# Reshaping a nanobody against ribosomal protein uL23

A lone histidine sits on a strand of the target, in a site that also takes in nearby loops and helices. The target is uL23, a protein of the large ribosomal subunit, and the binder is a nanobody of 126 residues.

Target sequence: MDPYDIILHPYVTEKTMRMIEENNALQFVVRMDANKKMIKEAVEKIFNVKVEKVNTRITKKGKIAVVKLTPEYKAEDIGMRIGIF

Starting nanobody: QVQLVESGGGLVQAGGSLRLSCAASGRGLVILEQGWYRQAPGKQRELVAAIDFLGRTNYGDFVKGRFTISRGNAKNTVYLQMNSLSVEDTAVYYCAAEVIEIRRDPDDGIEPDDYWGQGTQVTVSS

Modelled complex:
Amino acid sequence: MDPYDIILHPYVTEKTMRMIEENNALQFVVRMDANKKMIKEAVEKIFNVKVEKVNTRITKKGKIAVVKLTPEYKAEDIGMRIGIF
Amino acid sequence: QVQLVESGGGLVQAGGSLRLSCAASGRGLVILEQGWYRQAPGKQRELVAAIDFLGRTNYGDFVKGRFTISRGNAKNTVYLQMNSLSVEDTAVYYCAAEVIEIRRDPDDGIEPDDYWGQGTQVTVSS
Repeated sequence: MDPYDIILHPYVTEKTMRMIEENNALQFVVRMDANKKMIKEAVEKIFNVKVEKVNTRITKKGKIAVVKLTPEYKAEDIGMRIGIF
Repeated sequence: QVQLVESGGGLVQAGGSLRLSCAASGRGLVILEQGWYRQAPGKQRELVAAIDFLGRTNYGDFVKGRFTISRGNAKNTVYLQMNSLSVEDTAVYYCAAEVIEIRRDPDDGIEPDDYWGQGTQVTVSS
């Protein structure tokens, strides 16, 4: 599966921006049929990072993935790269 | 509010090159995709090139490797390098972007909107 097809777009609110800095985590809207393993592998490949864990939830806007990076990677760097700031 | 500012258009001889730039400005922007469309008189607007927030590029079929889209150091700026220009490339080139504006209410702030620049004329003389 193409990792670029799994991640649809960033999920951005004031709260999710705080989580980038405070929790070393990013949130994405992902394909409904994507599981945690697929999401982890996609993020690692696209951003060249390591993922510590993925949690998902279903909302009216779709499936939301919370992706926490391992400590040697800073989610803030990814946020700047994809233009969240 | 989101504004797109284009530059780099003008008159060039066939076989020549031009570089277009487009800067997006505004508060709390997340750009999902940014690029160029073009429209010649009497023709429909067509995709030239776009780059998304993951770095994937998409080109119109007529480009055939002659144009390259890239993102600048400022992530809200994209460039279109146009090489081997011909008279058929004469058109108004519009910058376009798909943008999420960050909002306090996540349901209001998650819906992307499309924005367009005023367009820049590119004229290729034979």

All structures and binding outcomes here are computed, and none has been checked by experiment. Numbering runs sequentially along each chain, without an antibody scheme. Each round makes one or two replacements in the parent, the best nanobody so far.

## V30->N + D107->Q

If V30->N + D107->Q were made, would binding suffer?

Yes, it is predicted to suffer. CDR1 trades a hydrophobic side chain for a polar one, and CDR3 loses a negative charge. Neither design can be placed reliably on the target, so contacts offer no explanation. The start remains the parent.

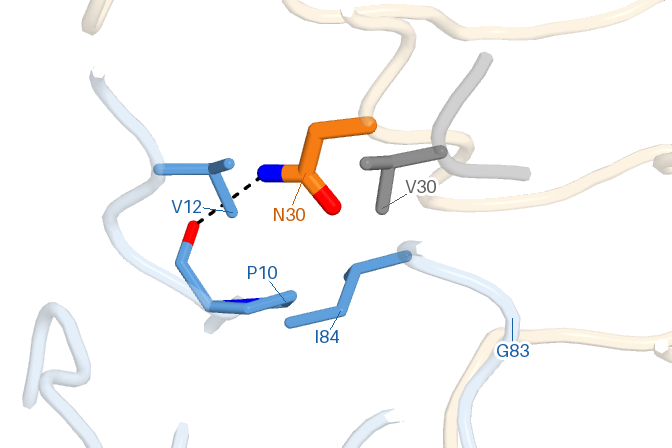
V30->N, with the old side chain gray, the new one orange, and target P10, V12, G83 and I84 blue. Dashes in these pictures mark polar contacts in a single prediction; the text follows the consensus of the predictions, so the two can differ.

## L32->Q

Would the nanobody bind better or worse after L32->Q?

Worse, by prediction, and the parent stays. A polar amide in CDR1 may remove useful hydrophobic surface, but the binding geometry is uncertain both before and after.

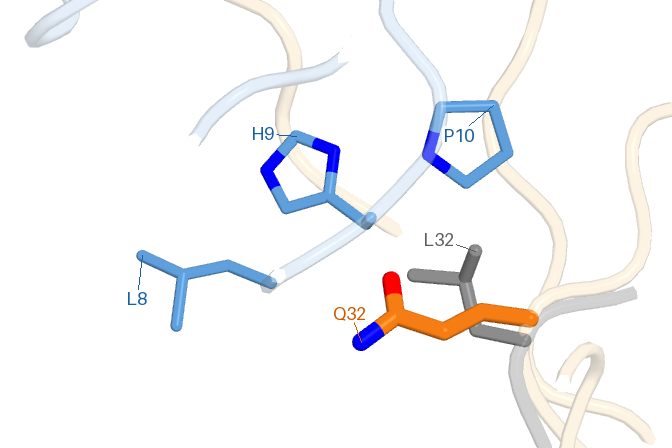
L32->Q beside target L8, H9 and P10.

## E101->P + R103->L

Does E101->P + R103->L make the nanobody a weaker binder?

No, a far stronger one in the model, and this becomes the parent. The complex now has a well-defined arrangement. In CDR3, L103 forms backbone-to-backbone hydrogen bonds with target V12 and E14 and rests against T13, while P101 only grazes target V12. Proline may stiffen the loop into a shape that suits this pairing, though the two replacements cannot be credited separately.

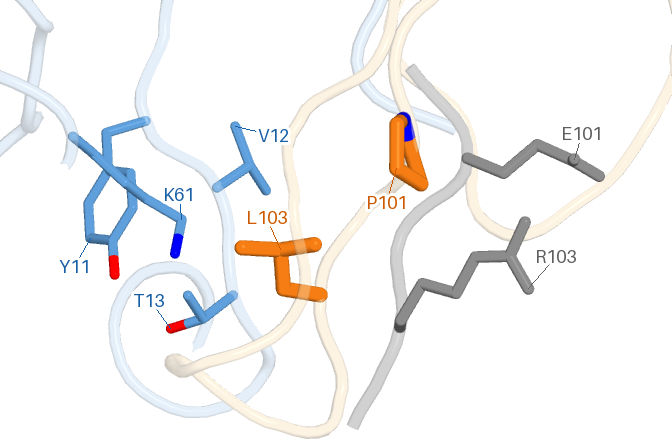
E101->P + R103->L with target Y11, V12, T13 and K61.

## L54->R + P101->V

Would binding suffer if L54->R + P101->V were made?

Yes, predicted binding falls sharply, and the pair is dropped. The parent's L54, in CDR2, nestles among target Y4, I7, I46 and F47, while its P101 brushes target V12. The variant has no reliable placement. A charge in that hydrophobic patch, a looser CDR3, or both could be responsible.

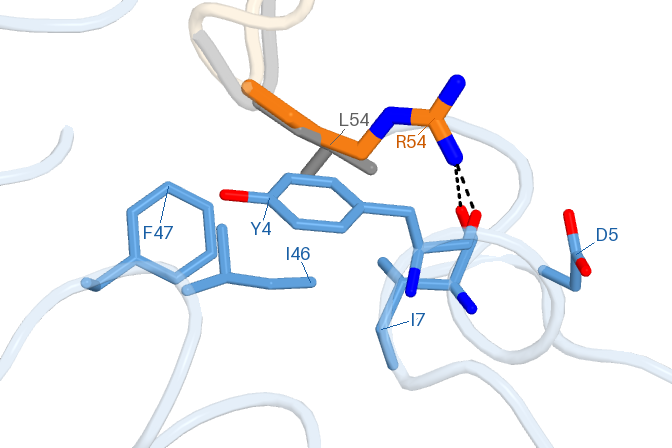
L54->R with target Y4, D5, I7, I46 and F47.

## R104->E

Is binding better or worse after R104->E?

Far worse, as computed, so arginine stays. R104 in CDR3 forms a salt bridge with target E14. Glutamate would bring two negative charges together, which plausibly explains why the model no longer settles on a binding arrangement.

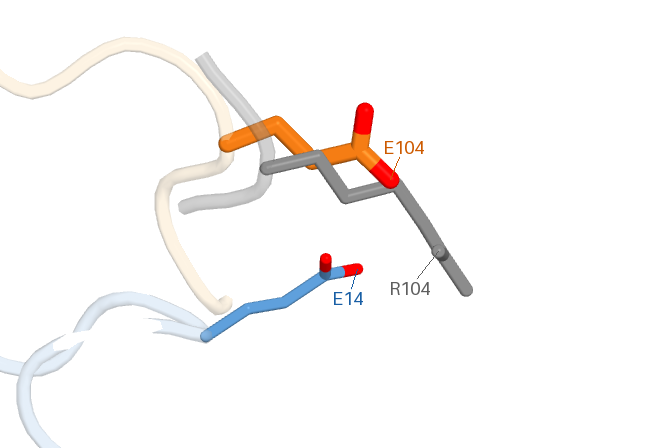
R104->E beside target E14.

## P112->F

Does P112->F weaken the binder?

No, it is predicted to strengthen it, and F112 joins the parent. Proline at this CDR3 position makes no lasting contact, whereas phenylalanine lies against target H9, the lone histidine. The larger aromatic side chain probably reaches a surface that proline cannot.

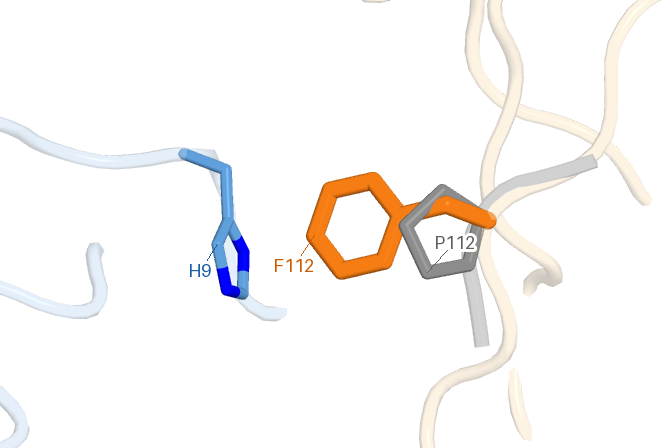
P112->F beside target H9.

## L54->I + D107->Y

If L54->I + D107->Y were made, would binding suffer?

Yes, modelled binding declines, and neither replacement is kept. I54 still meets target Y4, I46 and F47 but loses leucine's contact with I7, perhaps because it branches closer to the backbone. Binder D107 skims target K60 and K61, and tyrosine there skims only K61. Either change could contribute.

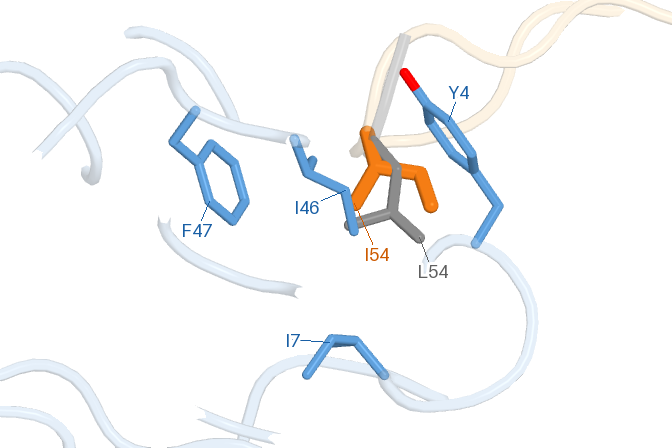
L54->I among target Y4, I7, I46 and F47.

## L29->K + L103->P

Would the nanobody bind better or worse with L29->K + L103->P?

Much worse, the prediction says, so the parent stands. Its L29 lightly touches target G83 and I84, and its L103 pairs with the target backbone at V12 and E14. The variant cannot be positioned with confidence. Proline lacks the amide hydrogen used in such pairing, making it a likely cause, although the new lysine may also matter.

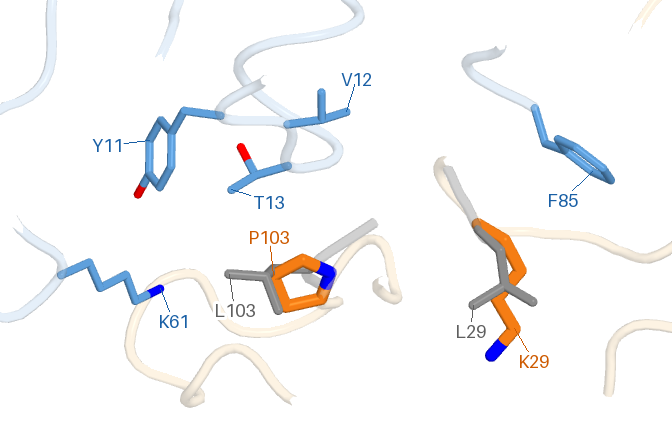
L29->K + L103->P with target Y11, V12, T13, K61 and F85.

## F53->W

Does F53->W make for a weaker binder?

Yes, a weaker one is expected, and phenylalanine stays. F53 in CDR2 contacts target I7, L8, H9, P10, F28 and I82. Tryptophan keeps all but L8, while neighbouring binder L54 loses target I7. The bigger ring seems to disturb an already close fit.

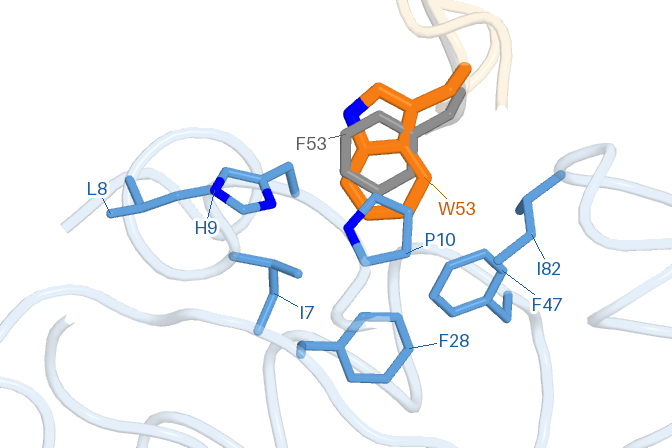
F53->W among target I7, L8, H9, P10, F28, F47 and I82.

## R56->F

Would binding suffer with R56->F?

Yes, according to the model, so it is set aside. R56 in CDR2 lies against target Y4, hydrogen-bonds to that residue's backbone and forms a salt bridge with target D5. Phenylalanine preserves only the packing, which suggests that arginine's polar interactions matter here.

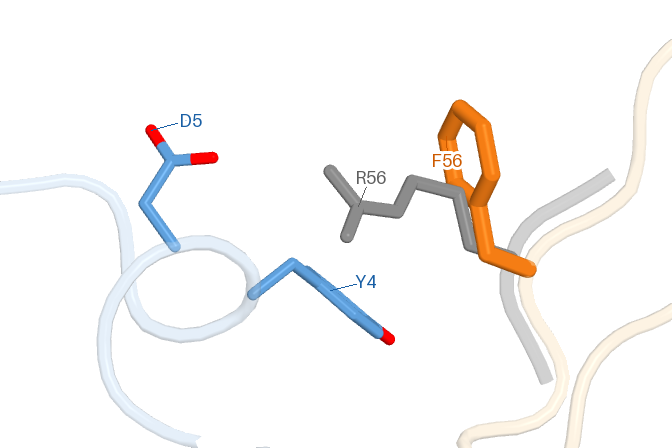
R56->F beside target Y4 and D5.

## L54->Y

Does the nanobody bind better or worse after L54->Y?

Worse, by prediction, and leucine is retained. Tyrosine adds hydrogen bonds to the backbone of target Y4 and I7 and still packs against both and I46, but loses F47. Binder L29 and I31 gain contacts with target F85, and binder V30 with target P10. However, binder R56 loses its hydrogen bond to target Y4 and its salt bridge to D5. The losses apparently outweigh the gains.

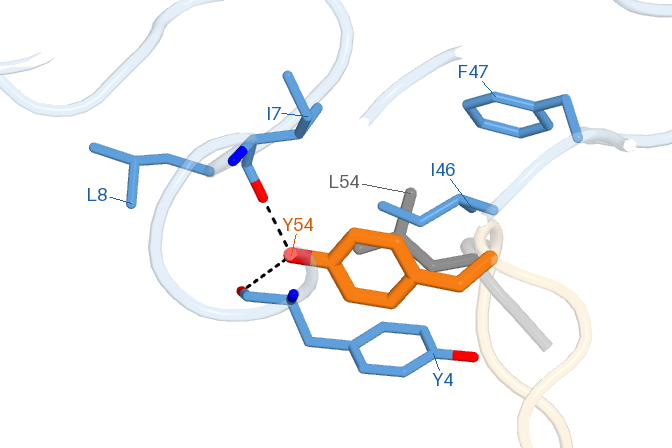
L54->Y with target Y4, I7, L8, I46 and F47.

## L103->W

Is the binder weaker after L103->W?

Yes, far weaker in the model, so the parent is unchanged. Tryptophan keeps leucine's contact with target T13 and adds Y11 and K61, and binder D107 gains a hydrogen bond to target K61. Yet the backbone bond to target E14 disappears, leaving the one to V12, and binder I110 loses target Y11. The bulky ring may push the loop out of position.

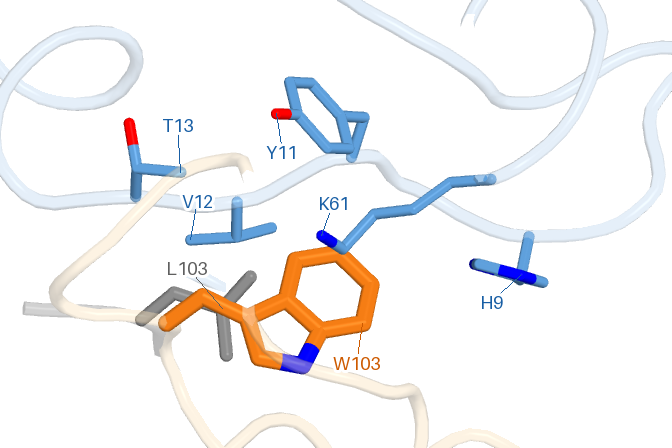
L103->W with target H9, Y11, V12, T13 and K61.

## V30->L + I110->V

If V30->L + I110->V were made, would binding suffer?

Yes, the predicted loss is large, and both are discarded. Binder residue 30 shifts from target V12 and I84 to P10, G83 and I84. Shortening binder I110 gives up target H9 and Y11, leaving only K61. Binder L32 also loses target P10, binder F53 loses target F28, and the R104 salt bridge breaks. These modest size changes seem to unsettle much of the interface, though their separate effects are unknown.

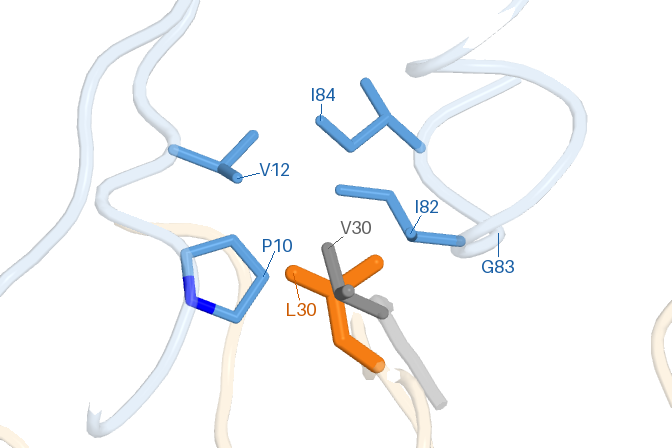
V30->L with target P10, V12, I82, G83 and I84.

## L29->F + G109->E

Would binding be better or worse after L29->F + G109->E?

Better, as computed, and both enter the parent. F29 only brushes target G83, where leucine brushes G83 and I84. Binder residue 109 has no persistent target contact in either form. The contacts do not explain this gain.

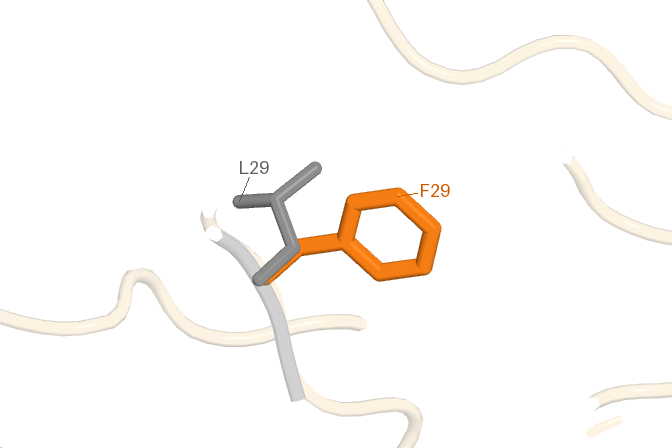
L29->F, with no target residue close enough to be drawn.

## I102->L

Does I102->L make the nanobody a weaker binder?

Yes, much weaker by prediction, so isoleucine stays. I102 in CDR3 sits against target V12, T13 and M17, and leucine loses T13. Binder L103 and R104 both lose their bonds to target E14, and binder I100 parts from target P10. Isoleucine's branching near the backbone may help hold this stretch in shape.

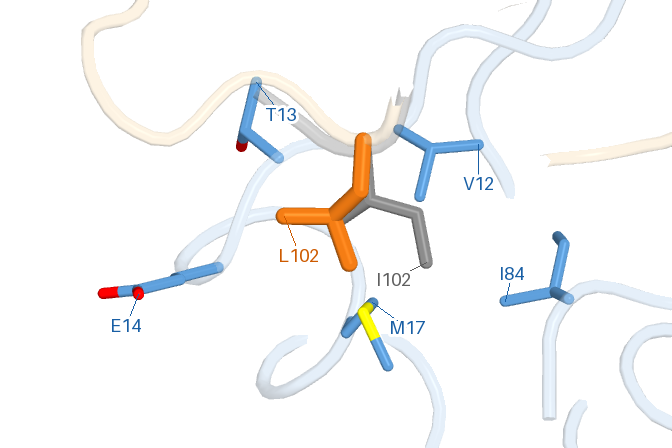
I102->L with target V12, T13, E14, M17 and I84.

## L103->P

Would binding suffer if L103->P were made alone?

Yes, modelled binding suffers badly, and leucine stays. The backbone hydrogen bonds to target V12 and E14 vanish, leaving faint contact with V12 and T13. Binder I100 loses target P10, and binder R104 loses its salt bridge. Proline is thus damaging even without L29->K, probably because it disrupts backbone pairing.

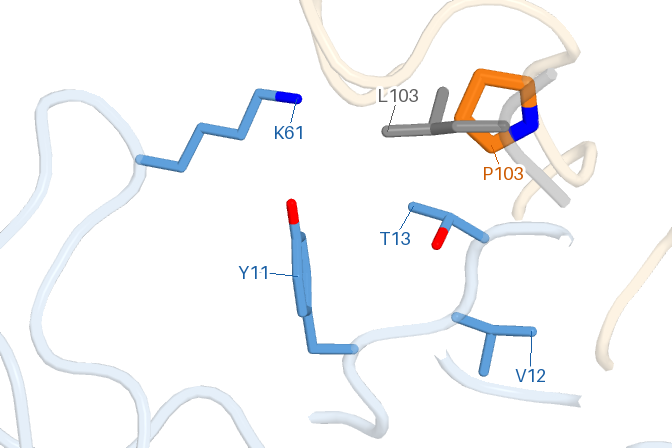
L103->P with target Y11, V12, T13 and K61.

## What does uL23 want from a binder?

The best design overall carries E101->P + R103->L, P112->F and L29->F + G109->E. It is predicted to bind far better than the start, with a confidently modelled interface.

Final nanobody: QVQLVESGGGLVQAGGSLRLSCAASGRGFVILEQGWYRQAPGKQRELVAAIDFLGRTNYGDFVKGRFTISRGNAKNTVYLQMNSLSVEDTAVYYCAAEVIPILRDPDDEIEFDDYWGQGTQVTVSS

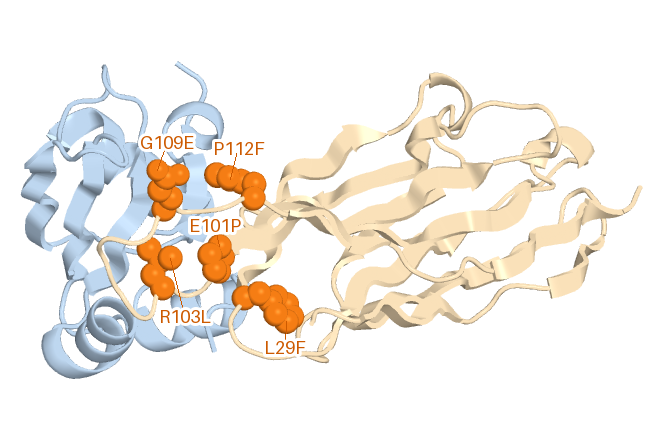
The final complex, with the target pale blue, the binder pale orange and side chains that differ from the start as orange spheres.

The predictions favor a CDR3 that pairs its backbone with target V12 and E14. In the binder, that means isoleucine at 102, leucine at 103 and positively charged arginine at 104 facing target E14, possibly braced by P101. Binder I110 and aromatic F112 join L32 and I100 around target H9. Further hydrogen bonds link binder P106 and D108 to target K61, and framework K75 to target F85, though no round tests these positions.

In CDR2, they favor closely fitted hydrophobic side chains: F53 along target I7 to P10, and L54 among target Y4, I7, I46 and F47. Beside them, binder R56 supplies the positive charge for target D5. In CDR1, the small V30 fits against target V12 and I84.

The predictions argue against proline at binder position 103, tryptophan at 53 or 103, tyrosine at 54, and giving up either arginine's salt bridge. Even a swap as mild as I102->L can be costly, and in these models new contacts do not make up for breaking the bonds to target D5 or E14.